# Designing a minibinder against a carboxymuconolactone decarboxylase-like protein

The target is a bacterial protein containing a carboxymuconolactone decarboxylase-like domain.

Target sequence: MKYILKPLQEPFSELASAIFAKYPKGKDGYIIQLFRVFANSDRFLKGKGVVGLLDKESPLSIREREIVILRVTANLNCEYEWGVHVSAFSKAAELDDKQIAATRLSAPVVDCWTKRDQLLLKSVDDLCSNAQIQLPHYDTFQNTWNLEQQLEIFALCGNYHTVSFIANTTRLDPEDTSAKFPSN

Starting 72-residue binder: QSKLGWTFEENLQDLASQFQSYLDTGDGEEFLKAVKETKEALPTLTPDERKRMKEVIEHFVDVYNKIEKARQ

A model of the two together, with the target as the first chain:
């Protein structure tokens, strides 16, 4: 027997139905593909998967968190989640089209980023590639972000690897409302 | 009352967190309430902050409407 992980369709389990029923008219609303994949496990869905670091208690600015998320998902070729975040949060994050496109480049485009943004991008690339921020810029990273912020950056990198693993492995198409990777 | 004395950044974080919750649950009630409250608080911001916050609100509402339309 082959167990194929895919976004579920109705009917959902009792737990998933209860969670999804928070829509204004109950379960008549569309549930995004990622959460319908999570719904294959009540335990996983109940924990809200791995995206729970995006509340107002975050020690990072909206710009900082979105740079991390866009760079991680771009590095992992996860168009699904990259597109959701570009579409939803790019304006709030003060990311212009050049910066958004630059998150997809193999090396950061220096002329569109501040030095602080460049340090963040380089730190994310080191975490993705080496699981360790490299010297000498690790010293500057430690002077730039406080301890709570550092832990949050690490946690975001980890969480968006997990999201990318799931979305890519299940071959989710971008949501109709989501941005797509830039074409050349 | 709850947004009196809030900085630009506190308002921005609240809007963004409520929009993320809308994406996660599909329930936009708290997001729309946050939009209304932030609009009411606009006069407490500087002129430049008001302009930026209006642009942010307009963008969130535009994406909200596109998602709601796609649900039809």

The site centres on a target helix bearing S87, A88, F89, K91 and A92, with I62 and F35 on nearby helices. Target loops add Y30, L54, T177 and charged residues such as K48, D55, K56 and E94. The binder approaches mainly with helices 1 and 3.

All structures and binding outcomes here are computed predictions, with no affinity measurements behind them. Each trial modifies the best design so far and is compared with it. Residue numbers refer to the binder unless marked as the target's.

## Trial 1: F60->L/K66->A

On helix 3, F60 rests against target F89 and A92, while K66 grazes target T177. The modelled interaction gets much weaker, and both substitutions are dropped.

No reliable pose emerges. Losing an aromatic ring at the hydrophobic centre seems the likelier cause, though K66->A is not tested separately.

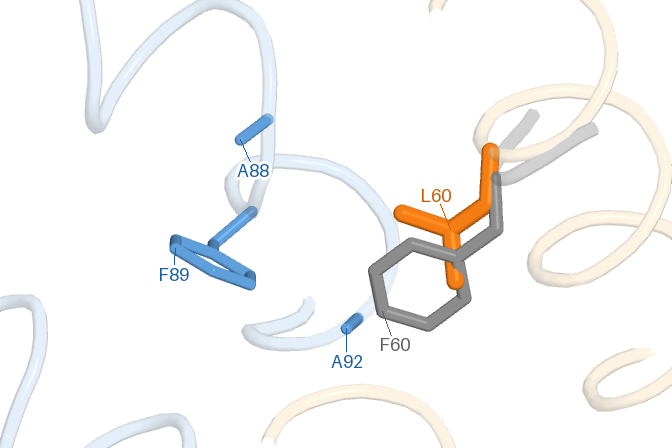
F60->L beside target A88, F89 and A92, with the old side chain gray, the new one orange and target residues blue. In every panel, a dashed line is a polar contact in that particular model; some don't hold up in repeat predictions, and the text doesn't count them.

## Trial 2: T7->S/D14->E/Y22->F/K66->N

Loop residue T7 and helix 1 residue Y22 have no lasting target contact. D14, also on helix 1, brushes target K56, and K66 brushes target T177. The variant underperforms in silico and is set aside.

The longer E14 forms a salt bridge with target K56, while the other positions engage no more than before. These contacts do not explain the decline.

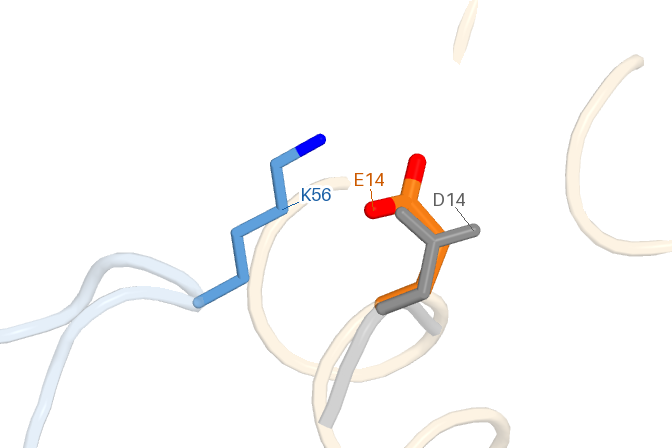
D14->E with target K56.

## Trial 3: F19->M/D24->E/H59->N/V63->Y

On helix 1, F19 lies against target A88 and F89, and D24 against target F35. On helix 3, H59 hydrogen-bonds to the backbone of target S87 and leans on target K91, while V63 only skims target S87. The modelled interaction gets stronger, and all four substitutions carry forward.

E24 keeps target F35 and reaches target K48 for a salt bridge. Y63 spreads across target S87, A88 and T177, and N59 preserves the histidine's contacts. M19 retains only target F89, which Q20 stops packing against. The added reach at 24 and 63 plausibly outweighs these losses, but no substitution is isolated.

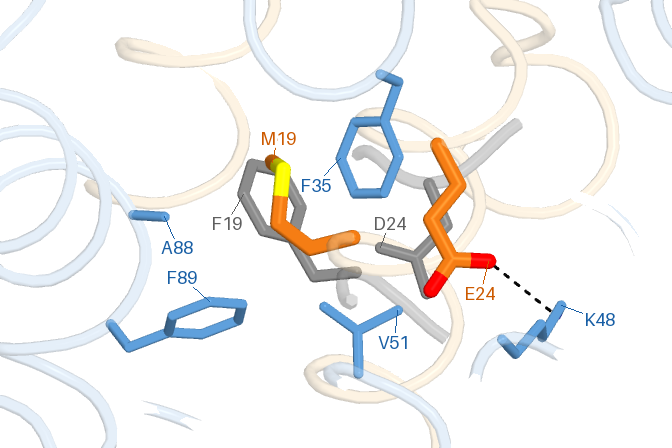
D24->E and F19->M with target F35, K48, V51, A88 and F89.

## Trial 4: Q20->Y/T25->F/G26->T

Q20 sits against target L54. T25, ending helix 1, shares a backbone-to-backbone hydrogen bond with target A21, and loop residue G26 lightly touches target A21, G29, Y30 and I31. The set is expected to hurt badly and is discarded.

The model finds no dependable pose. Two new rings may crowd the interface, or threonine may resist a turn that glycine allows.

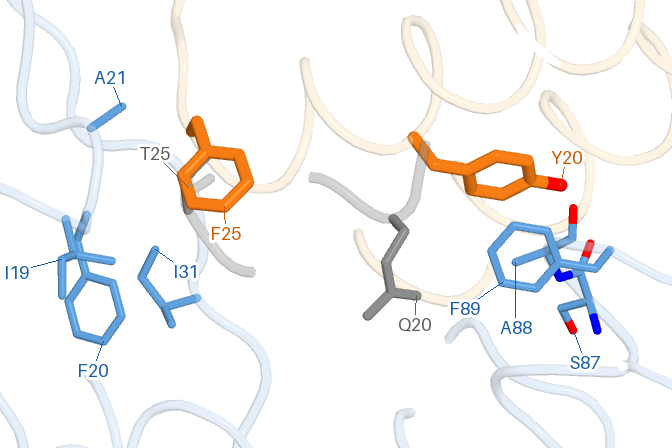
T25->F and Q20->Y overlaid on the earlier pose, near target I19, F20, A21, I31 and S87 to F89.

## Trial 5: G26->S/D27->E/V56->L/Y63->A

G26 and D27 graze the target around its A21. On helix 3, V56 contacts target K91 and A92, and Y63 covers target S87, A88 and T177. This variant underperforms by a wide margin in silico and is not kept.

Its placement is uncertain. Alanine cannot cover the tyrosine's footprint, a plausible cost, although the loop glycine is also lost again.

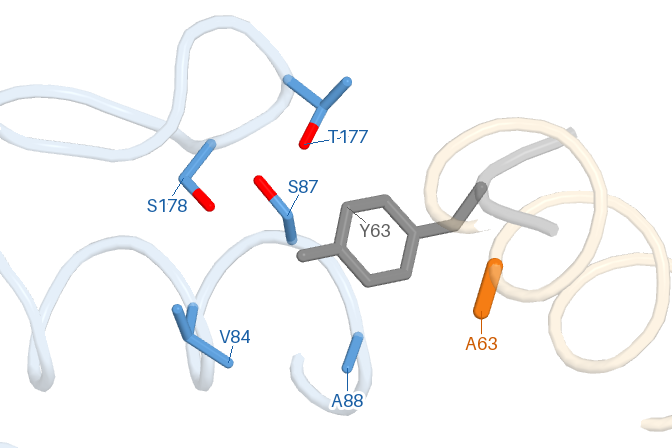
Y63->A overlaid on the earlier pose, with target V84, S87, A88, T177 and S178.

## Trial 6: K69->R/A70->L

Late in helix 3, K69 has no stable target contact and A70 just reaches target T177. The modelled interaction gets weaker, so the pair is dropped.

L70 settles against target T177, while R69 finds no partner. Nothing in those contacts accounts for the result.

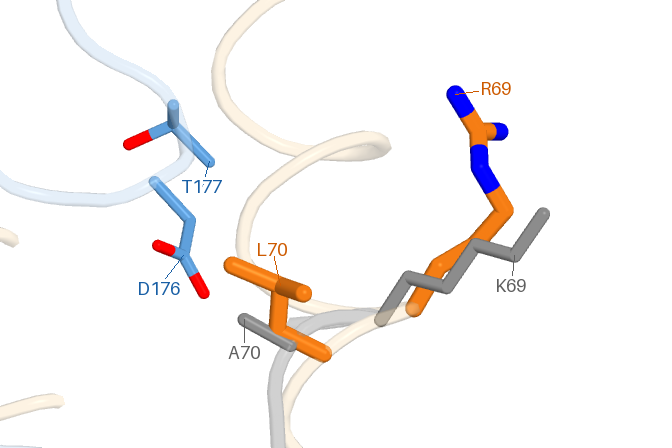
A70->L and K69->R with target D176 and T177.

## Trial 7: L23->Q/R71->K

L23, on helix 1, packs against target F89. R71, ending helix 3, lies on target G29 and Y30 and hydrogen-bonds to the backbone of target D28, despite the like charge of target K27 nearby. The pair is expected to hurt considerably and is rejected.

Q23 only brushes target I32, F35, V84, A88 and F89. K71 has no steady contact, and Y63 loses target T177. A polar amide probably suits that greasy patch poorly, and the helix end loses its hold as well.

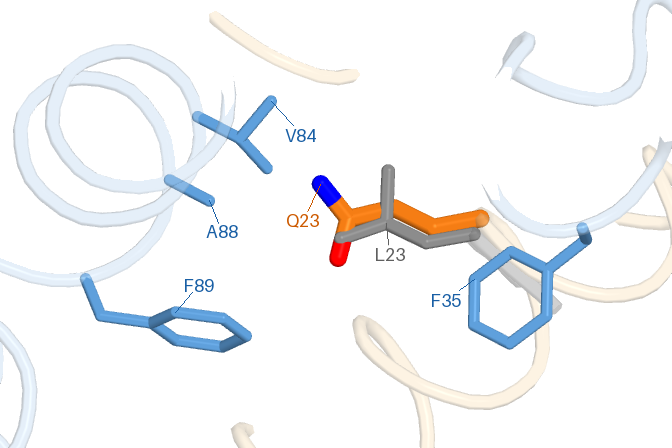
L23->Q with target F35, V84, A88 and F89.

## Trial 8: Q13->N/E29->D/R71->K

Q13, on helix 1, contacts target K56 and I62 and hydrogen-bonds to the backbone of target L60. E29, on helix 2, has no regular partner, and R71 holds the target's D28 to Y30 loop. The variant underperforms in silico and is left behind.

The shorter N13 keeps only target K56, and D29 stays unengaged. K71 still lies on target G29 and Y30 but lacks the hydrogen bond. Losing two bonds to the target backbone is a reasonable explanation.

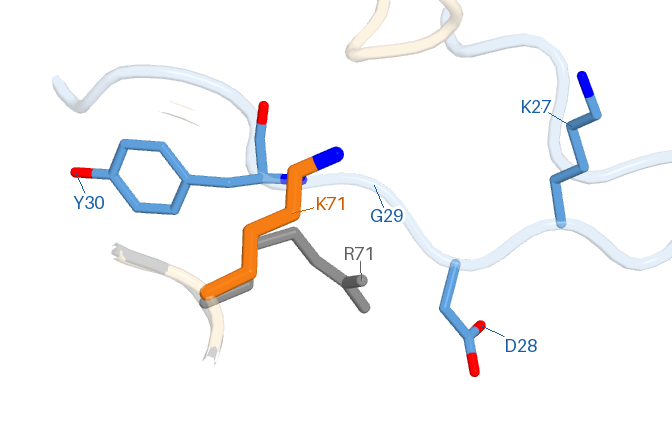
R71->K with target K27, D28, G29 and Y30.

## Trial 9: L23->F/R52->Y/K66->R

L23 meets target F89. On helix 3, R52 forms a salt bridge with target E94, and K66 now rests on target T177. The modelled interaction gets far weaker, and none of the three is retained.

There is no trustworthy pose to inspect. Tyrosine cannot supply the charge that pairs with target E94, and phenylalanine may be too bulky at 23.

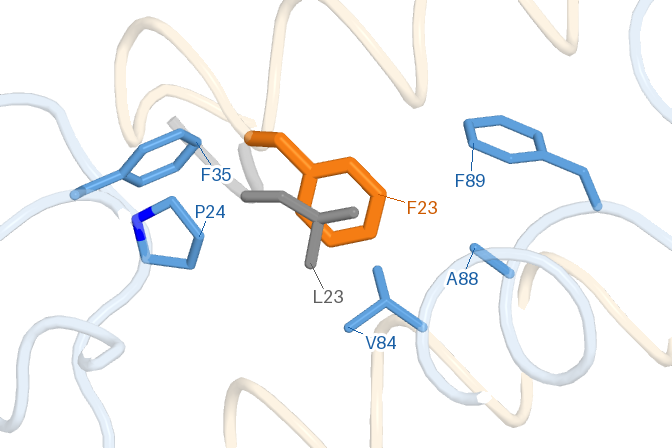
L23->F with target P24, F35, V84, A88 and F89.

## Trial 10: T7->S/L45->F/A70->L

Loop residues T7 and L45 lack steady target contacts, and A70 grazes target T177. The combination outperforms in silico and becomes the best design so far.

S7 and F45 remain unengaged. L70 packs against both target Y30 and T177, while R71 gives up target Y30 in this model. The leucine may help by spanning two target loops. However, A70->L and T7->S each appeared in a weaker variant earlier, so the accompanying substitutions seem to matter, and F45 could act through the binder's fold.

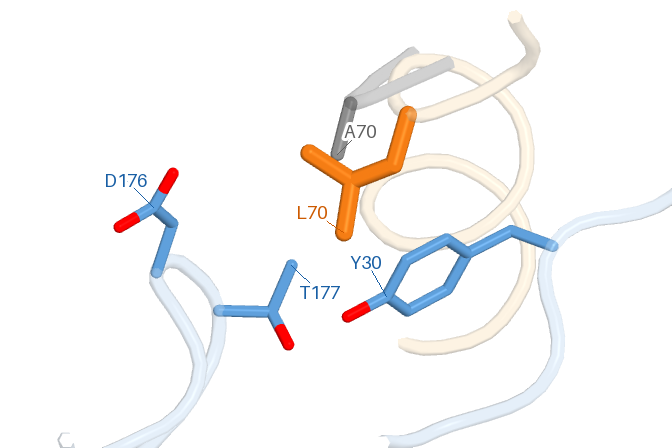
A70->L with target Y30, D176 and T177.

## Trial 11: N59->R/F60->W/R71->K

N59 bonds to the backbone of target S87 and contacts target K91. F60 covers target F89 and A92, and R71 here leans on target Y23. The trio is expected to hurt substantially and is not adopted.

R59 keeps target K91 but loses the hydrogen bond. W60 bonds to the backbone of target A88 and keeps target A92, but leaves target F89. K71 moves to target G29. Elsewhere, E55 pairs with target K91, L70 gains target D176, and L12 loses target A92. The new contacts apparently cannot offset the disturbed central packing.

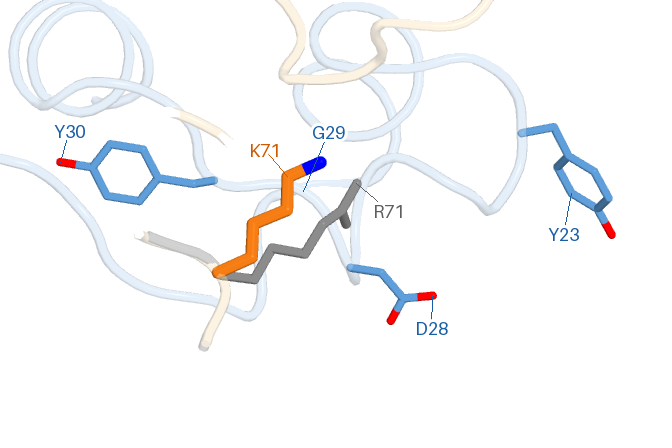
R71->K with target Y23, D28, G29 and Y30.

## Trial 12: L12->V/Y63->P

L12, on helix 1, packs against target I62 and A92, and Y63 against target S87, A88 and T177. The modelled interaction weakens sharply, and both substitutions are discarded.

The binder shifts. V12 hardly reaches target I62, and P63 meets target K91. M19 and L23 gain target A88, and N59 bonds to the backbone of target K91, but A16, R52 and V56 lose target F89, E94 and A92 respectively. Proline probably distorts helix 3 while the shorter valine loosens helix 1.

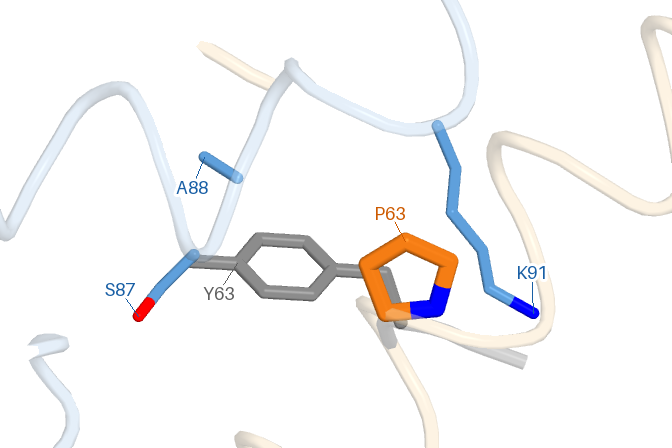
Y63->P with target S87, A88 and K91, the old binder overlaid on the new pose.

## Trial 13: S17->E/L70->H

S17, on helix 1, sits against target D55, and L70 spans target Y30 and T177. In silico the pair underperforms, so it is dropped.

E17 gains a salt bridge to target K56 and a hydrogen bond to its backbone, but presses a negative charge against target D55. H70 trades target Y30 for target D176, and Y63 adds a hydrogen bond to target S178. Repulsion and the lost Y30 packing may outweigh the extra bonds.

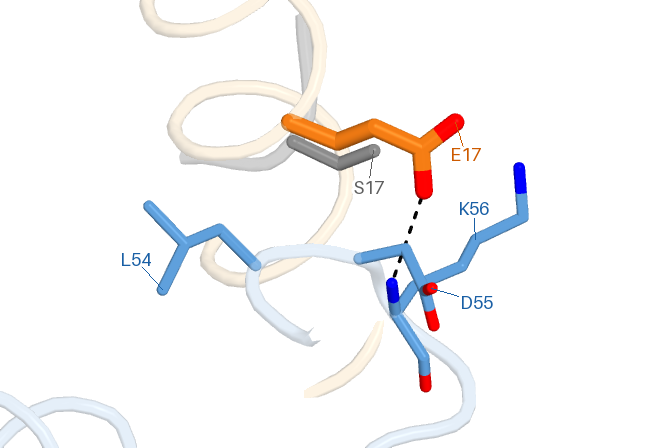
S17->E with target L54, D55 and K56.

## Trial 14: L12->I/Q20->F/N59->R

L12 contacts target I62 and A92, Q20 contacts target L54, and N59 engages target S87 and K91. These substitutions are expected to hurt greatly and go no further.

I12 keeps only target I62, and R59 again lacks the bond to target S87. F20 packs widely across target F35, V51 and L54. E55 gains a salt bridge with target K91, but R52 loses its packing on target E94. The losses along the central target helix may matter more than the added hydrophobic contact.

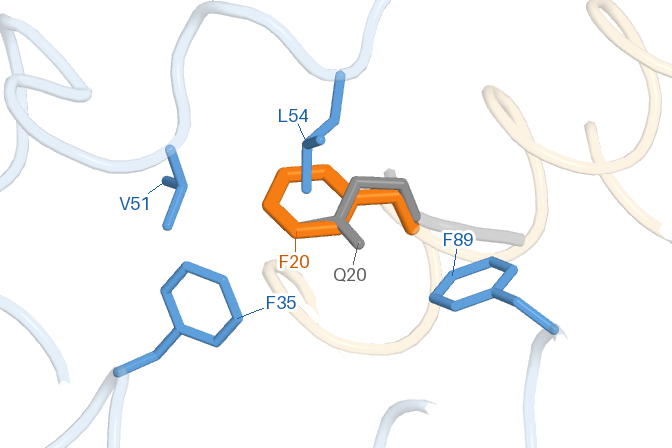
Q20->F with target F35, V51, L54 and F89.

## Trial 15: F8->Y/A34->S

Neither F8 on helix 1 nor A34 on helix 2 touches the target consistently. The modelled interaction gets stronger, and both substitutions are kept.

Each adds a hydroxyl. Y8 just grazes target E94, and S34 has no steady partner, so the contacts offer little explanation. An effect on the binder's own structure is possible.

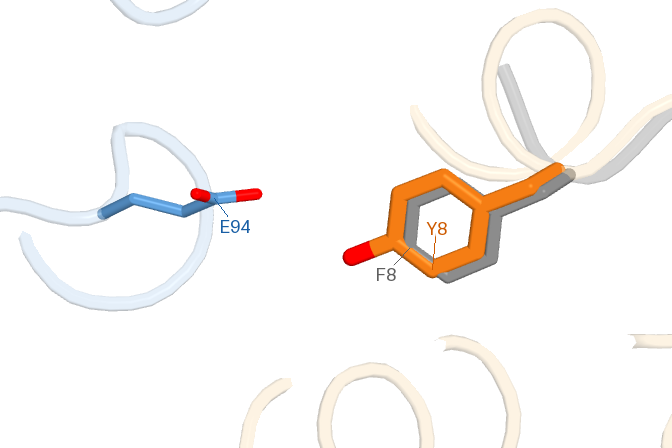
F8->Y with target E94.

## Trial 16: Q20->F/F60->W

Q20 rests on target L54, and F60 on target F89 and A92. The variant underperforms heavily in silico and is rejected.

F20 contacts target V51, L54 and F89. W60 keeps both partners and bonds to the backbone of target A88, while D14 loses a salt bridge with target K56. That loss is a thin explanation for so large a decline. Two bigger side chains around target F89 may also strain the fit.

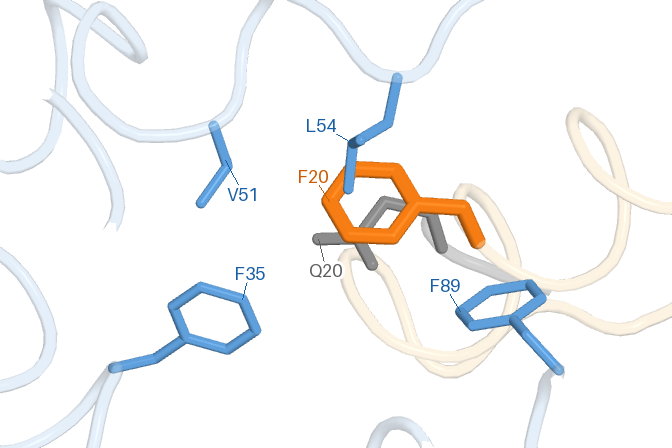
Q20->F with target F35, V51, L54 and F89.

## The resulting design

The best design overall comes from trial 15 and carries T7->S/F8->Y/F19->M/D24->E/A34->S/L45->F/H59->N/V63->Y/A70->L. It far outperforms the starting binder in silico, and its interface is predicted with confidence.

Final sequence: QSKLGWSYEENLQDLASQMQSYLETGDGEEFLKSVKETKEALPTFTPDERKRMKEVIENFVDYYNKIEKLRQ

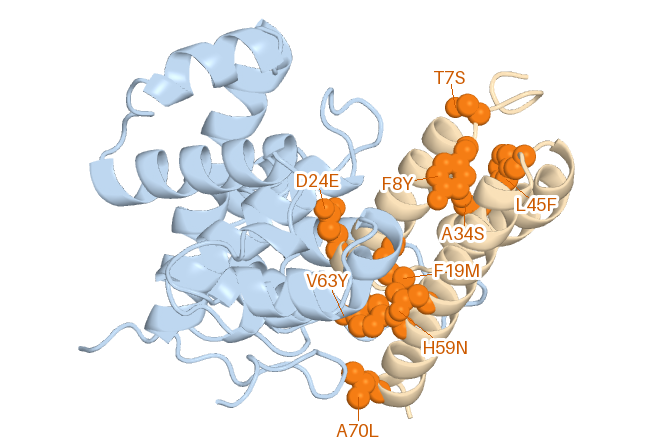
The final complex, with the target pale blue, the binder pale orange and side chains that differ from the start as orange spheres.

## What this target wants from a binder

The predictions favor a closely fitted hydrophobic centre over target I62, F89 and A92, supplied by L12, A16, M19, L23, V56 and F60. They also favor a broad aromatic at 63 across target S87, A88 and T177. Leucine at 70 fits between target Y30 and T177, supported by K66 and I67 on target T177, though its benefit appears to depend on context.

Around that centre, the favored side chains are polar and have the right reach. Q13, N59 and R71 hydrogen-bond to the backbone of target L60, S87 and D28 respectively. D14 and E24 complement target K56 and K48, while R52 complements target E94.

The models argue against resizing L12, L23 or F60, making 23 polar, putting an aromatic at 20, replacing G26, or using alanine or proline at 63. Variants with an acid at 17, arginine at 59 or lysine at 71 also fare worse. Because every substitution comes with others, these are patterns to test individually, and extra contacts alone do not ensure stronger predicted binding.